# Redesigning an antibody against archaeal TATA-box-binding protein

The starting design is an antibody Fv that sits across strands and neighbouring loops of an archaeal TATA-box-binding protein.

Target: MRKGGIKIKKDATVTVQNIVASINLGGRVQLEETARSLPRSMYEPEQFPGLIHRMLDPKTVILIFTSGKLVCTGAKTEKDVFRSVNNLHSTLEEKNLMIYD

Starting design: VH: QVQLQHSGGGLEQPGGSLRISCAASGFTIRSYIMSWVRQAPGKGLQWVSTIYTIVGVTHYADSVRGRFTVSRDTSKNMVYLQMNSLRVEDTALYYCVKALVAPDFWGQGTLVTVSS VL: DIQMTQSPATLSVSPGETVTLSCRASQSVDNDLAWYRHKAGQAPMILVSGASSRESGAPARFSGSGYGTEFTLTITSLQSEDFAVYYCLQDYHFPPTFGQGTKVEVK

In silico complex, binder last:
């Protein structure tokens, strides 16, 4: 099981509004193919080297890099970070978009 | 309390420029997707532009690409739309919109009128 | 671009009635469909996202359903604030596109 770091951003009042977490999937991701086959995905390497994916449930935004690094943002709980990452990883494997060496 | 406060609308002539602004409070724009959506008089809603604020990636409707620039200042919690080479068809009420996946909060809008 | 077609264009009804609004996509958008109520002089308000998930702050009388190309919004027991224009939105494929709207007006 892969685990990334979790960073919580807070304002002066203690309210958890958004969690930003970094996760490593342990394999590479075919970004162009992912952008063609995954909905709510944008890949414009001229602007940013990662693919931006919007997940409806949990409501999160996930940055996906060729290296297999993910940045998950928008979650309000750690549970939703793990749900988002697991759902994405399963989808990538289902569609044969992961590369394991 | 989430709020989106608009400023900078007004009247401009074709070929002119205008910058409209959106000040966010009650949330930090960095963690969200911010968009501009417009409504021309008597018409429906039309998506204009989006910025993925955490990384600065931008997208534009074909009708405005090359003329409009969306930007943000995360330290001020602000989103901007710079509108250049304005056309009469750009006349609309411009909404600033917060989204994580779907637009879930809309400002009251600012009117931009382009006429000779 | 995915075209979103709403029907009917206009609906004349009395308060307390139950109505169903339709939204049809020109190609599949799975469940990536949101509904908005837009009252004159006010900002649009999200009612439903993900085709069927009622949003926080949306009254319980609103329900959405559908998948693929066919979607509906049902409003039970219409209230005075429900006389407005309703829009559907897809953001499954770039660019995001709205339907042209359904106006719900008092009979």

Numbering is sequential along each chain. Antibody residues are marked HC (heavy chain) or LC (light chain); unmarked residues belong to the target. The HC's second binding loop covers hydrophobic F48 and I52, its third lies against L56, K59 and G74, and LC carboxylates pair with R40, R54 and K59. Every structure, gain and loss here is computed, not measured.

## Variant 1

Q: HC T28 has no steady contact, HC V101 lies against L56 and K59, and LC D91 pairs with R54. What does HC T28N + HC V101T + LC D91L do?

A: It is predicted to improve binding greatly and becomes the best design so far. HC N28 stays free, HC T101 keeps valine's contacts, and LC L91 retains the backbone hydrogen bond to R54 without the salt bridge. These contacts do not explain the gain.

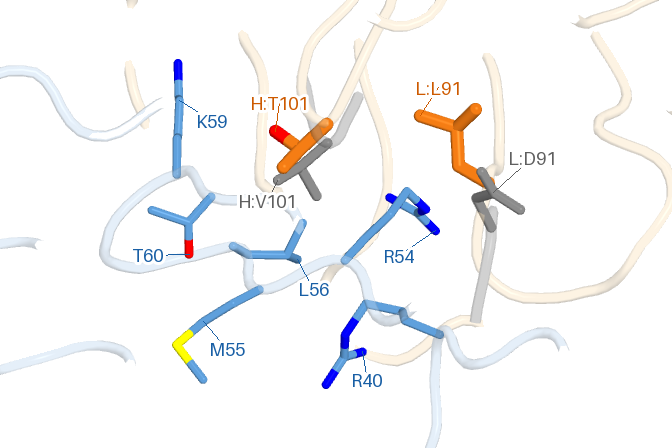
HC V101T and LC D91L near target R54, L56 and K59, with old side chains gray, new ones orange and target residues blue. Only one of the repeated predictions is pictured each time, with dashes for its possible hydrogen bonds; a bond that most other predictions lack is treated as absent in the text.

## Variant 2

Q: HC V55 touches F48, HC P103 has no steady partner, and LC F94 rests on M42. How does HC V55I + HC P103E + LC F94R fare?

A: It is computed to be very unfavorable. HC I55 adds I52 and L63, HC E103 pairs with K76, and LC R94 with E44. However, HC H59 loses its hydrogen bond to E44 and HC L100 leaves K59 and G74, which may outweigh the additions.

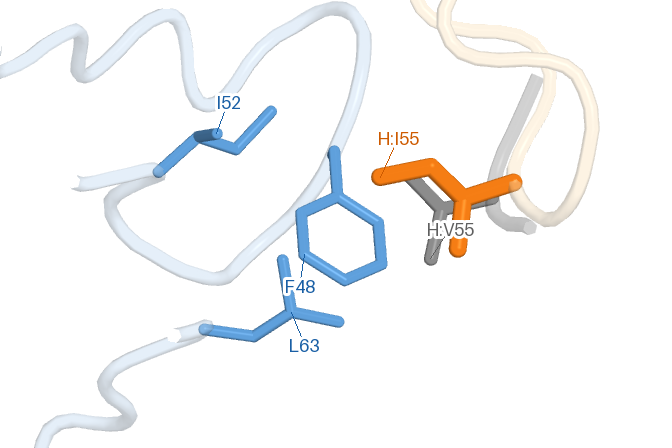
HC V55I beside target F48, I52 and L63.

## Variant 3

Q: HC I33 lies against R54, while HC P103 is free. What follows from HC I33V + HC P103E?

A: The pair is expected to hurt badly. HC V33 only grazes V61. HC E103 again pairs with K76 while the HC H59–E44 and HC L100–K59 contacts vanish, suggesting that replacing proline shifts the fit in this setting.

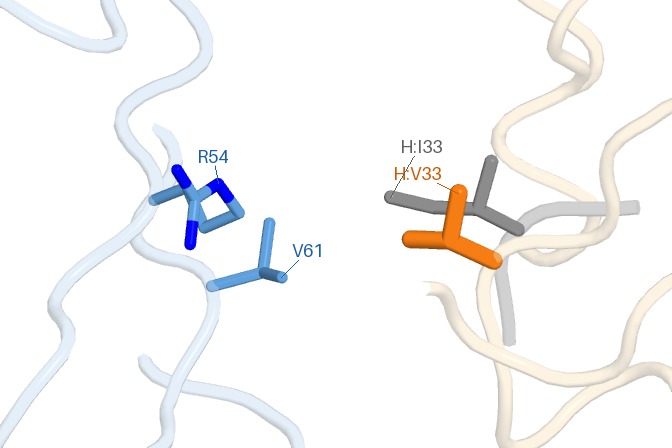
HC I33V with target R54 and V61.

## Variant 4

Q: HC Y52 touches M42 and I52; HC L100 touches K59, V61 and G74. LC L91 bonds to R54, and LC Y92 rests on P39. What about HC Y52H + HC L100R + LC L91A + LC Y92F?

A: Binding is predicted to be severely impaired. No reliable complex emerges. Arginine near K59 could be repelled, but no mutation is isolated.

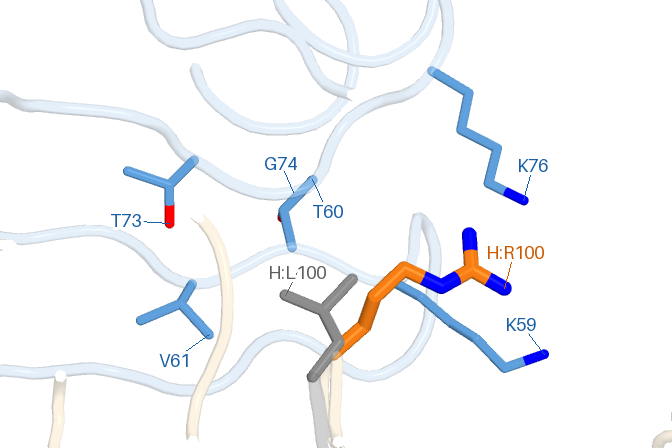
HC L100R near target K59, V61 and G74.

## Variant 5

Q: HC V55 contacts F48, and LC F94 contacts M42. What does HC V55I + LC F94R do on its own?

A: It is predicted to be harmful, though less so than variant 2, implicating HC P103E there. HC I55 again reaches I52 and L63, and LC R94 pairs with E44. The added contacts leave the loss unexplained.

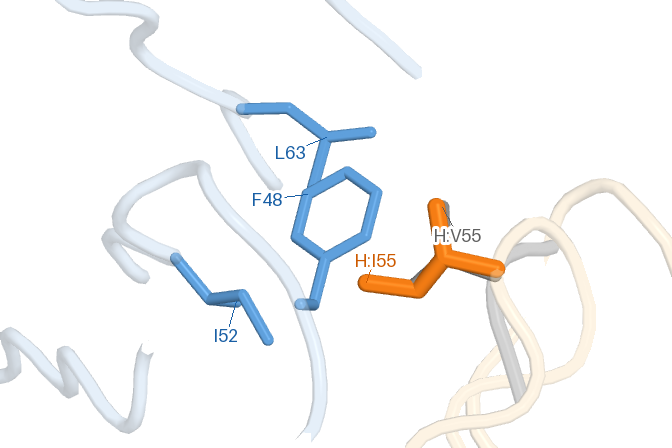
HC V55I with target F48, I52 and L63.

## Variant 6

Q: HC T58's backbone bonds to Q47, LC N31 grazes L56, LC S49 bonds to K59, and LC Y92 touches P39. How does HC T58Q + LC N31T + LC S49N + LC Y92R compare?

A: It is computed to be strongly unfavorable. LC T31 hydrogen-bonds to R40, and LC R92 to the backbone of A35 and S41. These apparently cannot replace the lost bonds to Q47 and K59 and the packing of HC V57 on I52.

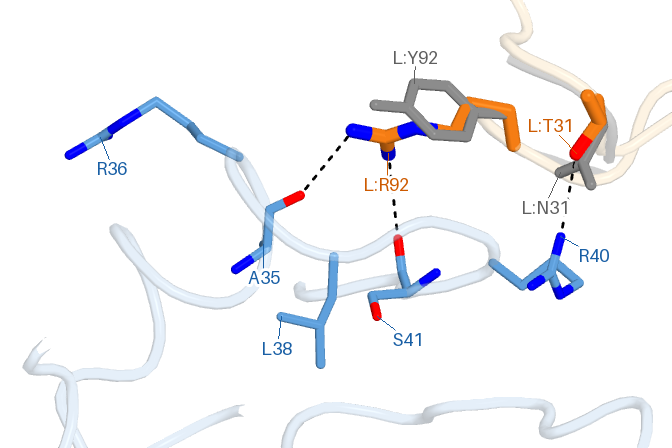
LC Y92R and LC N31T near target A35, R40 and S41, with the old binder laid onto the new pose.

## Variant 7

Q: HC I33 touches R54, and HC V55 touches F48. What comes of HC I33V + HC V55I?

A: This is expected to help, and both mutations are kept. HC V33 has no steady contact, while HC I55 spans F48, I52 and L63. Isoleucine's extra carbon plausibly covers this hydrophobic patch better, although variants 3 and 5 show that neither mutation guarantees a gain.

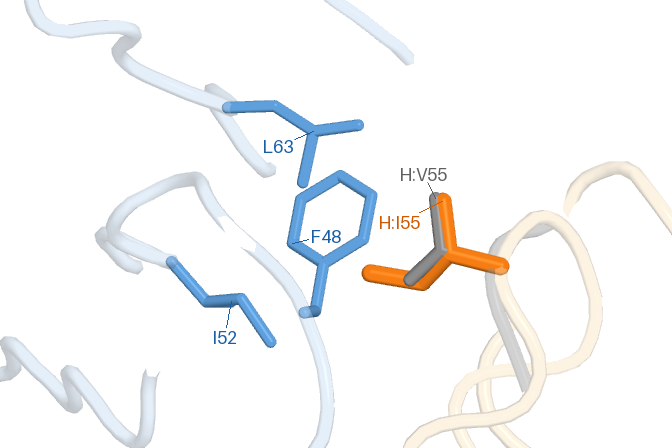
HC V55I next to target F48, I52 and L63.

## Variant 8

Q: HC P103 remains free, and LC F94 remains on M42. How does HC P103E + LC F94R do now?

A: The prediction is that it sharply impairs binding. Salt bridges form to K76 and E44, but HC H59 loses E44 and HC L100 loses K59 and V61. The new charges seem to cost existing contacts.

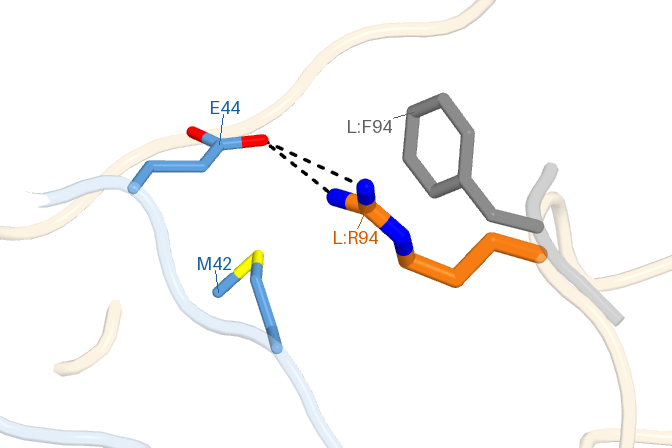
LC F94R with target M42 and E44.

## Variant 9

Q: HC T58 bonds to Q47, HC H59 contacts M42 and E44, HC T101 contacts R54, L56 and K59, and LC D30 pairs with R40. What does HC T58N + HC H59Y + HC T101S + LC D30Y do?

A: It is expected to hurt considerably, leaving the placement uncertain. Losing LC D30's charge or HC T101's methyl group could contribute.

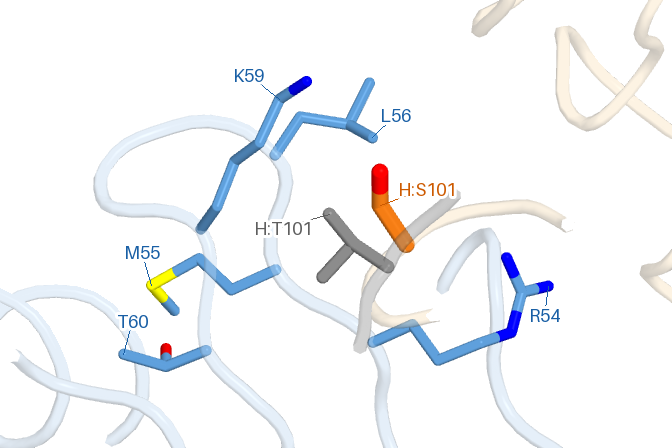
HC T101S near target R54, L56 and K59.

## Variant 10

Q: Neither HC P103 nor LC H93 steadily touches the target. What is the effect of HC P103E + LC H93K?

A: It is predicted to be very harmful, with no dependable binding arrangement. Residues without contacts may still matter through loop shape or charge.

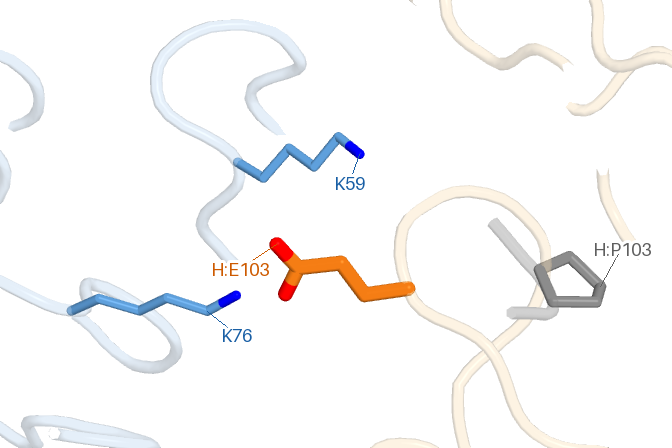
HC P103E near target K59 and K76, with the variant laid onto the earlier design's pose.

## Variant 11

Q: HC G56 brushes Q47, HC T101 contacts R54, L56 and K59, and LC S49 and LC E55 both engage K59. What about HC G56Q + HC T101Q + LC S49A + LC E55D?

A: The set is computed to be highly unfavorable, and the complex cannot be placed with confidence. Removing a hydroxyl and shortening a carboxylate's reach may leave K59 poorly partnered.

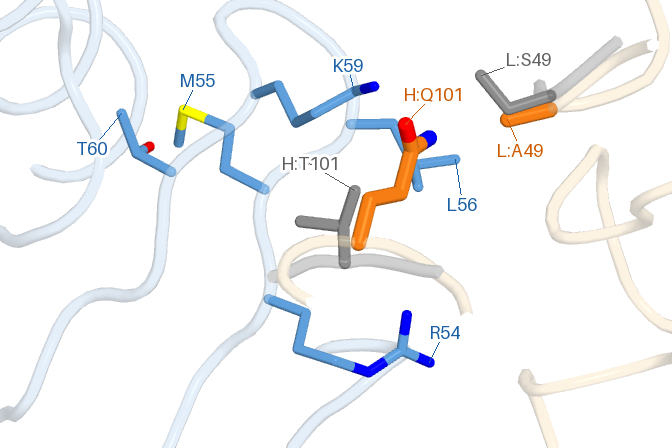
HC T101Q and LC S49A around target R54, L56 and K59.

## Variant 12

Q: HC A99, HC P103 and LC S53 lack steady contacts; LC F94 touches M42. How does HC A99M + HC P103E + LC S53T + LC F94R fare?

A: It is predicted to improve binding, and all four carry forward. HC E103 lies against K76, and LC R94 keeps M42 while pairing with E44. HC N28 now packs against N18, and HC S31 and HC Y32 meet G74. Only HC A99M + LC S53T separates this from variant 8. Neither steadily touches the target, so they probably act indirectly, perhaps by reseating the loops.

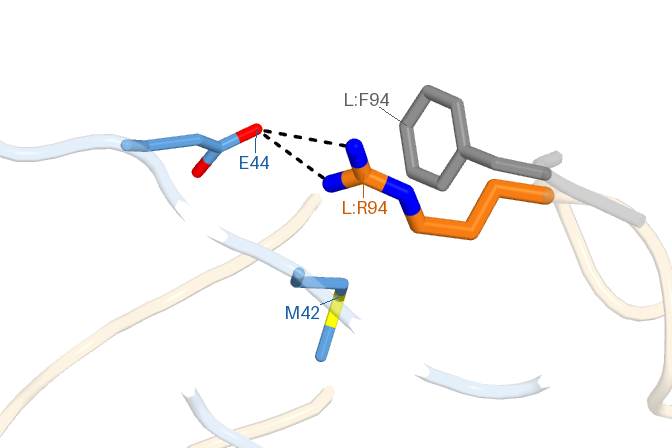
LC F94R beside target M42 and E44.

## Variant 13

Q: HC V57 covers F48 and I52, and HC T101 now sits on T60, V61 and G74. What follows from HC V57I + HC T101F?

A: It is expected to hurt greatly. HC I57 trades I52 for Q47, and HC F101 trades T60 for T73. The recently gained contacts with N18 and G74 disappear, suggesting that added bulk displaces the HC's first loop.

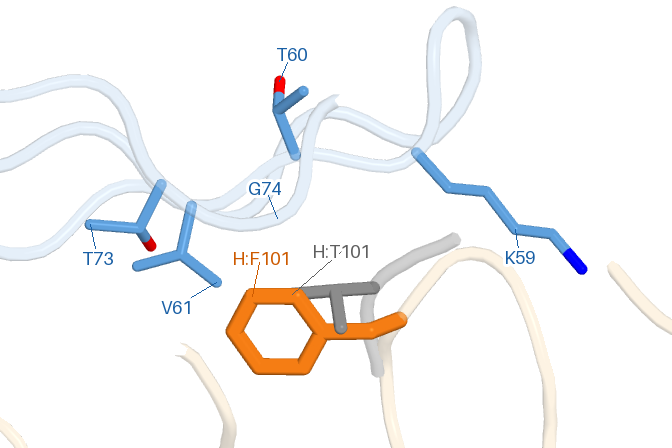
HC T101F with target T60, V61, T73 and G74.

## Variant 14

Q: HC N28 and HC S31 touch N18, HC S31 and HC T101 meet G74, and LC D32 pairs with R40 and R54. What does HC N28T + HC S31N + HC T101M + LC D32E do?

A: It is computed to be very unfavorable, yielding no trustworthy complex. Three side chains lengthen, possibly crowding a close fit.

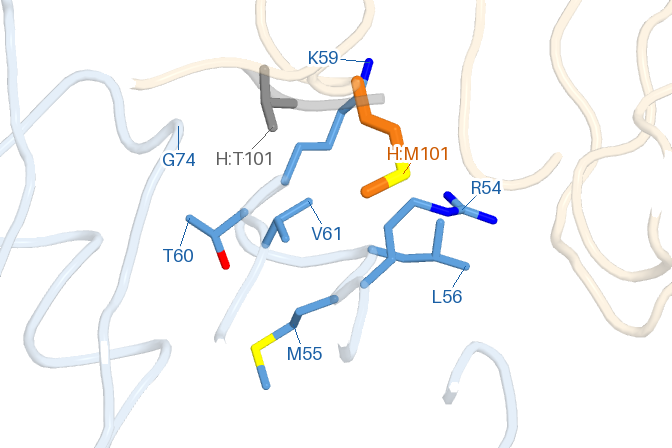
HC T101M near target T60, V61 and G74, with the variant laid onto the earlier design's pose.

## Variant 15

Q: HC F27 grazes V16 and N18, HC N28 bonds to N18, HC Y32 to Q17's backbone, and HC A102 to the backbones of K59 and G74. What about HC F27Y + HC N28P + HC Y32F + HC A102K?

A: Binding is predicted to be heavily impaired. HC Y27 gains Q17, but HC P28 lacks a backbone NH, HC F32 lacks the hydroxyl, and HC K102 loses G74. Breaking this hydrogen-bond network is the likely cost.

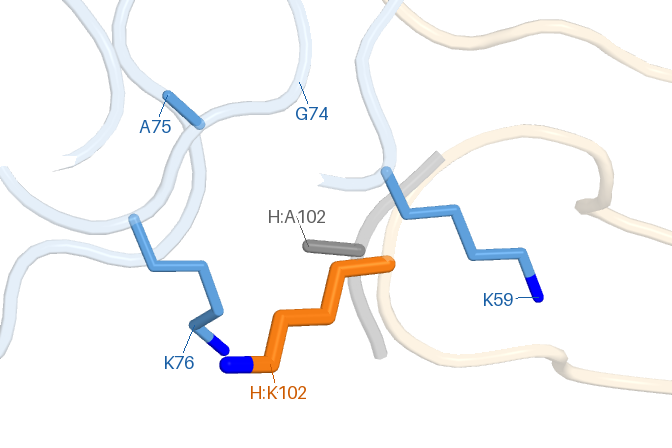
HC A102K with target K59, G74 and K76.

## Variant 16

Q: HC G26 brushes V16, HC L100 touches R54, HC E103 touches K76, and LC R94 engages M42 and E44. How does HC G26R + HC L100F + HC E103S + LC R94S compare?

A: It is predicted to be very harmful. HC R26 finds no partner, while HC F100 keeps R54. The serines are probably too short: HC S103 scarcely reaches K76, and LC S94 loses both partners.

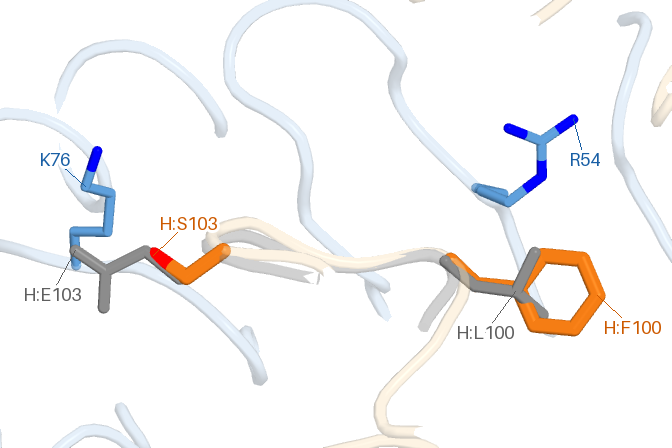
HC L100F and HC E103S with target R54 and K76.

## What this target wants

Variant 12 is the best overall, with predicted binding far better than the start. It carries HC T28N + I33V + V55I + A99M + V101T + P103E and LC S53T + D91L + F94R.

Final design: VH: QVQLQHSGGGLEQPGGSLRISCAASGFNIRSYVMSWVRQAPGKGLQWVSTIYTIIGVTHYADSVRGRFTVSRDTSKNMVYLQMNSLRVEDTALYYCVKMLTAEDFWGQGTLVTVSS VL: DIQMTQSPATLSVSPGETVTLSCRASQSVDNDLAWYRHKAGQAPMILVSGASTRESGAPARFSGSGYGTEFTLTITSLQSEDFAVYYCLQLYHRPPTFGQGTKVEVK

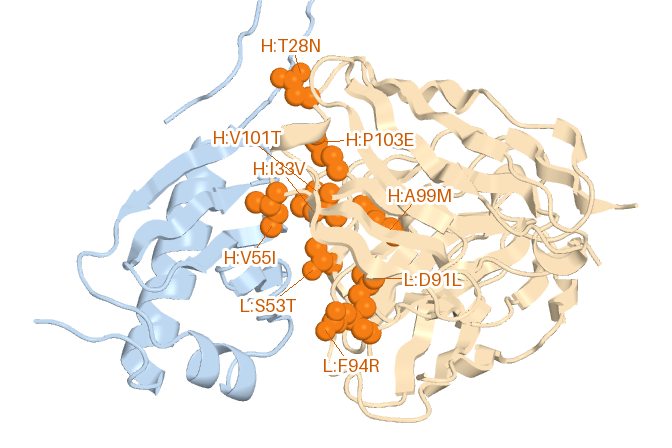
The final complex, with the target pale blue, the binder pale orange and side chains differing from the start as orange spheres.

The predictions favor hydrophobic cover for F48, I52 and L63 from HC Y52, HC I55 and HC V57. Around Q17, N18 and G74, they favor compact HC N28, HC S31, HC T101 and HC A102, plus HC Y32's hydroxyl, preserving close backbone approaches. Basic R40, R54 and K59 suit the carboxylates of LC D32 and LC E55, while LC position 91 needs no charge.

HC E103 at K76 and LC R94 at E44 are favored only alongside HC A99M + LC S53T. The predictions argue against bulk at HC position 101, stripping K59 of its partners, and adding salt bridges at the expense of the surrounding fit, though these lessons all come from combined mutations.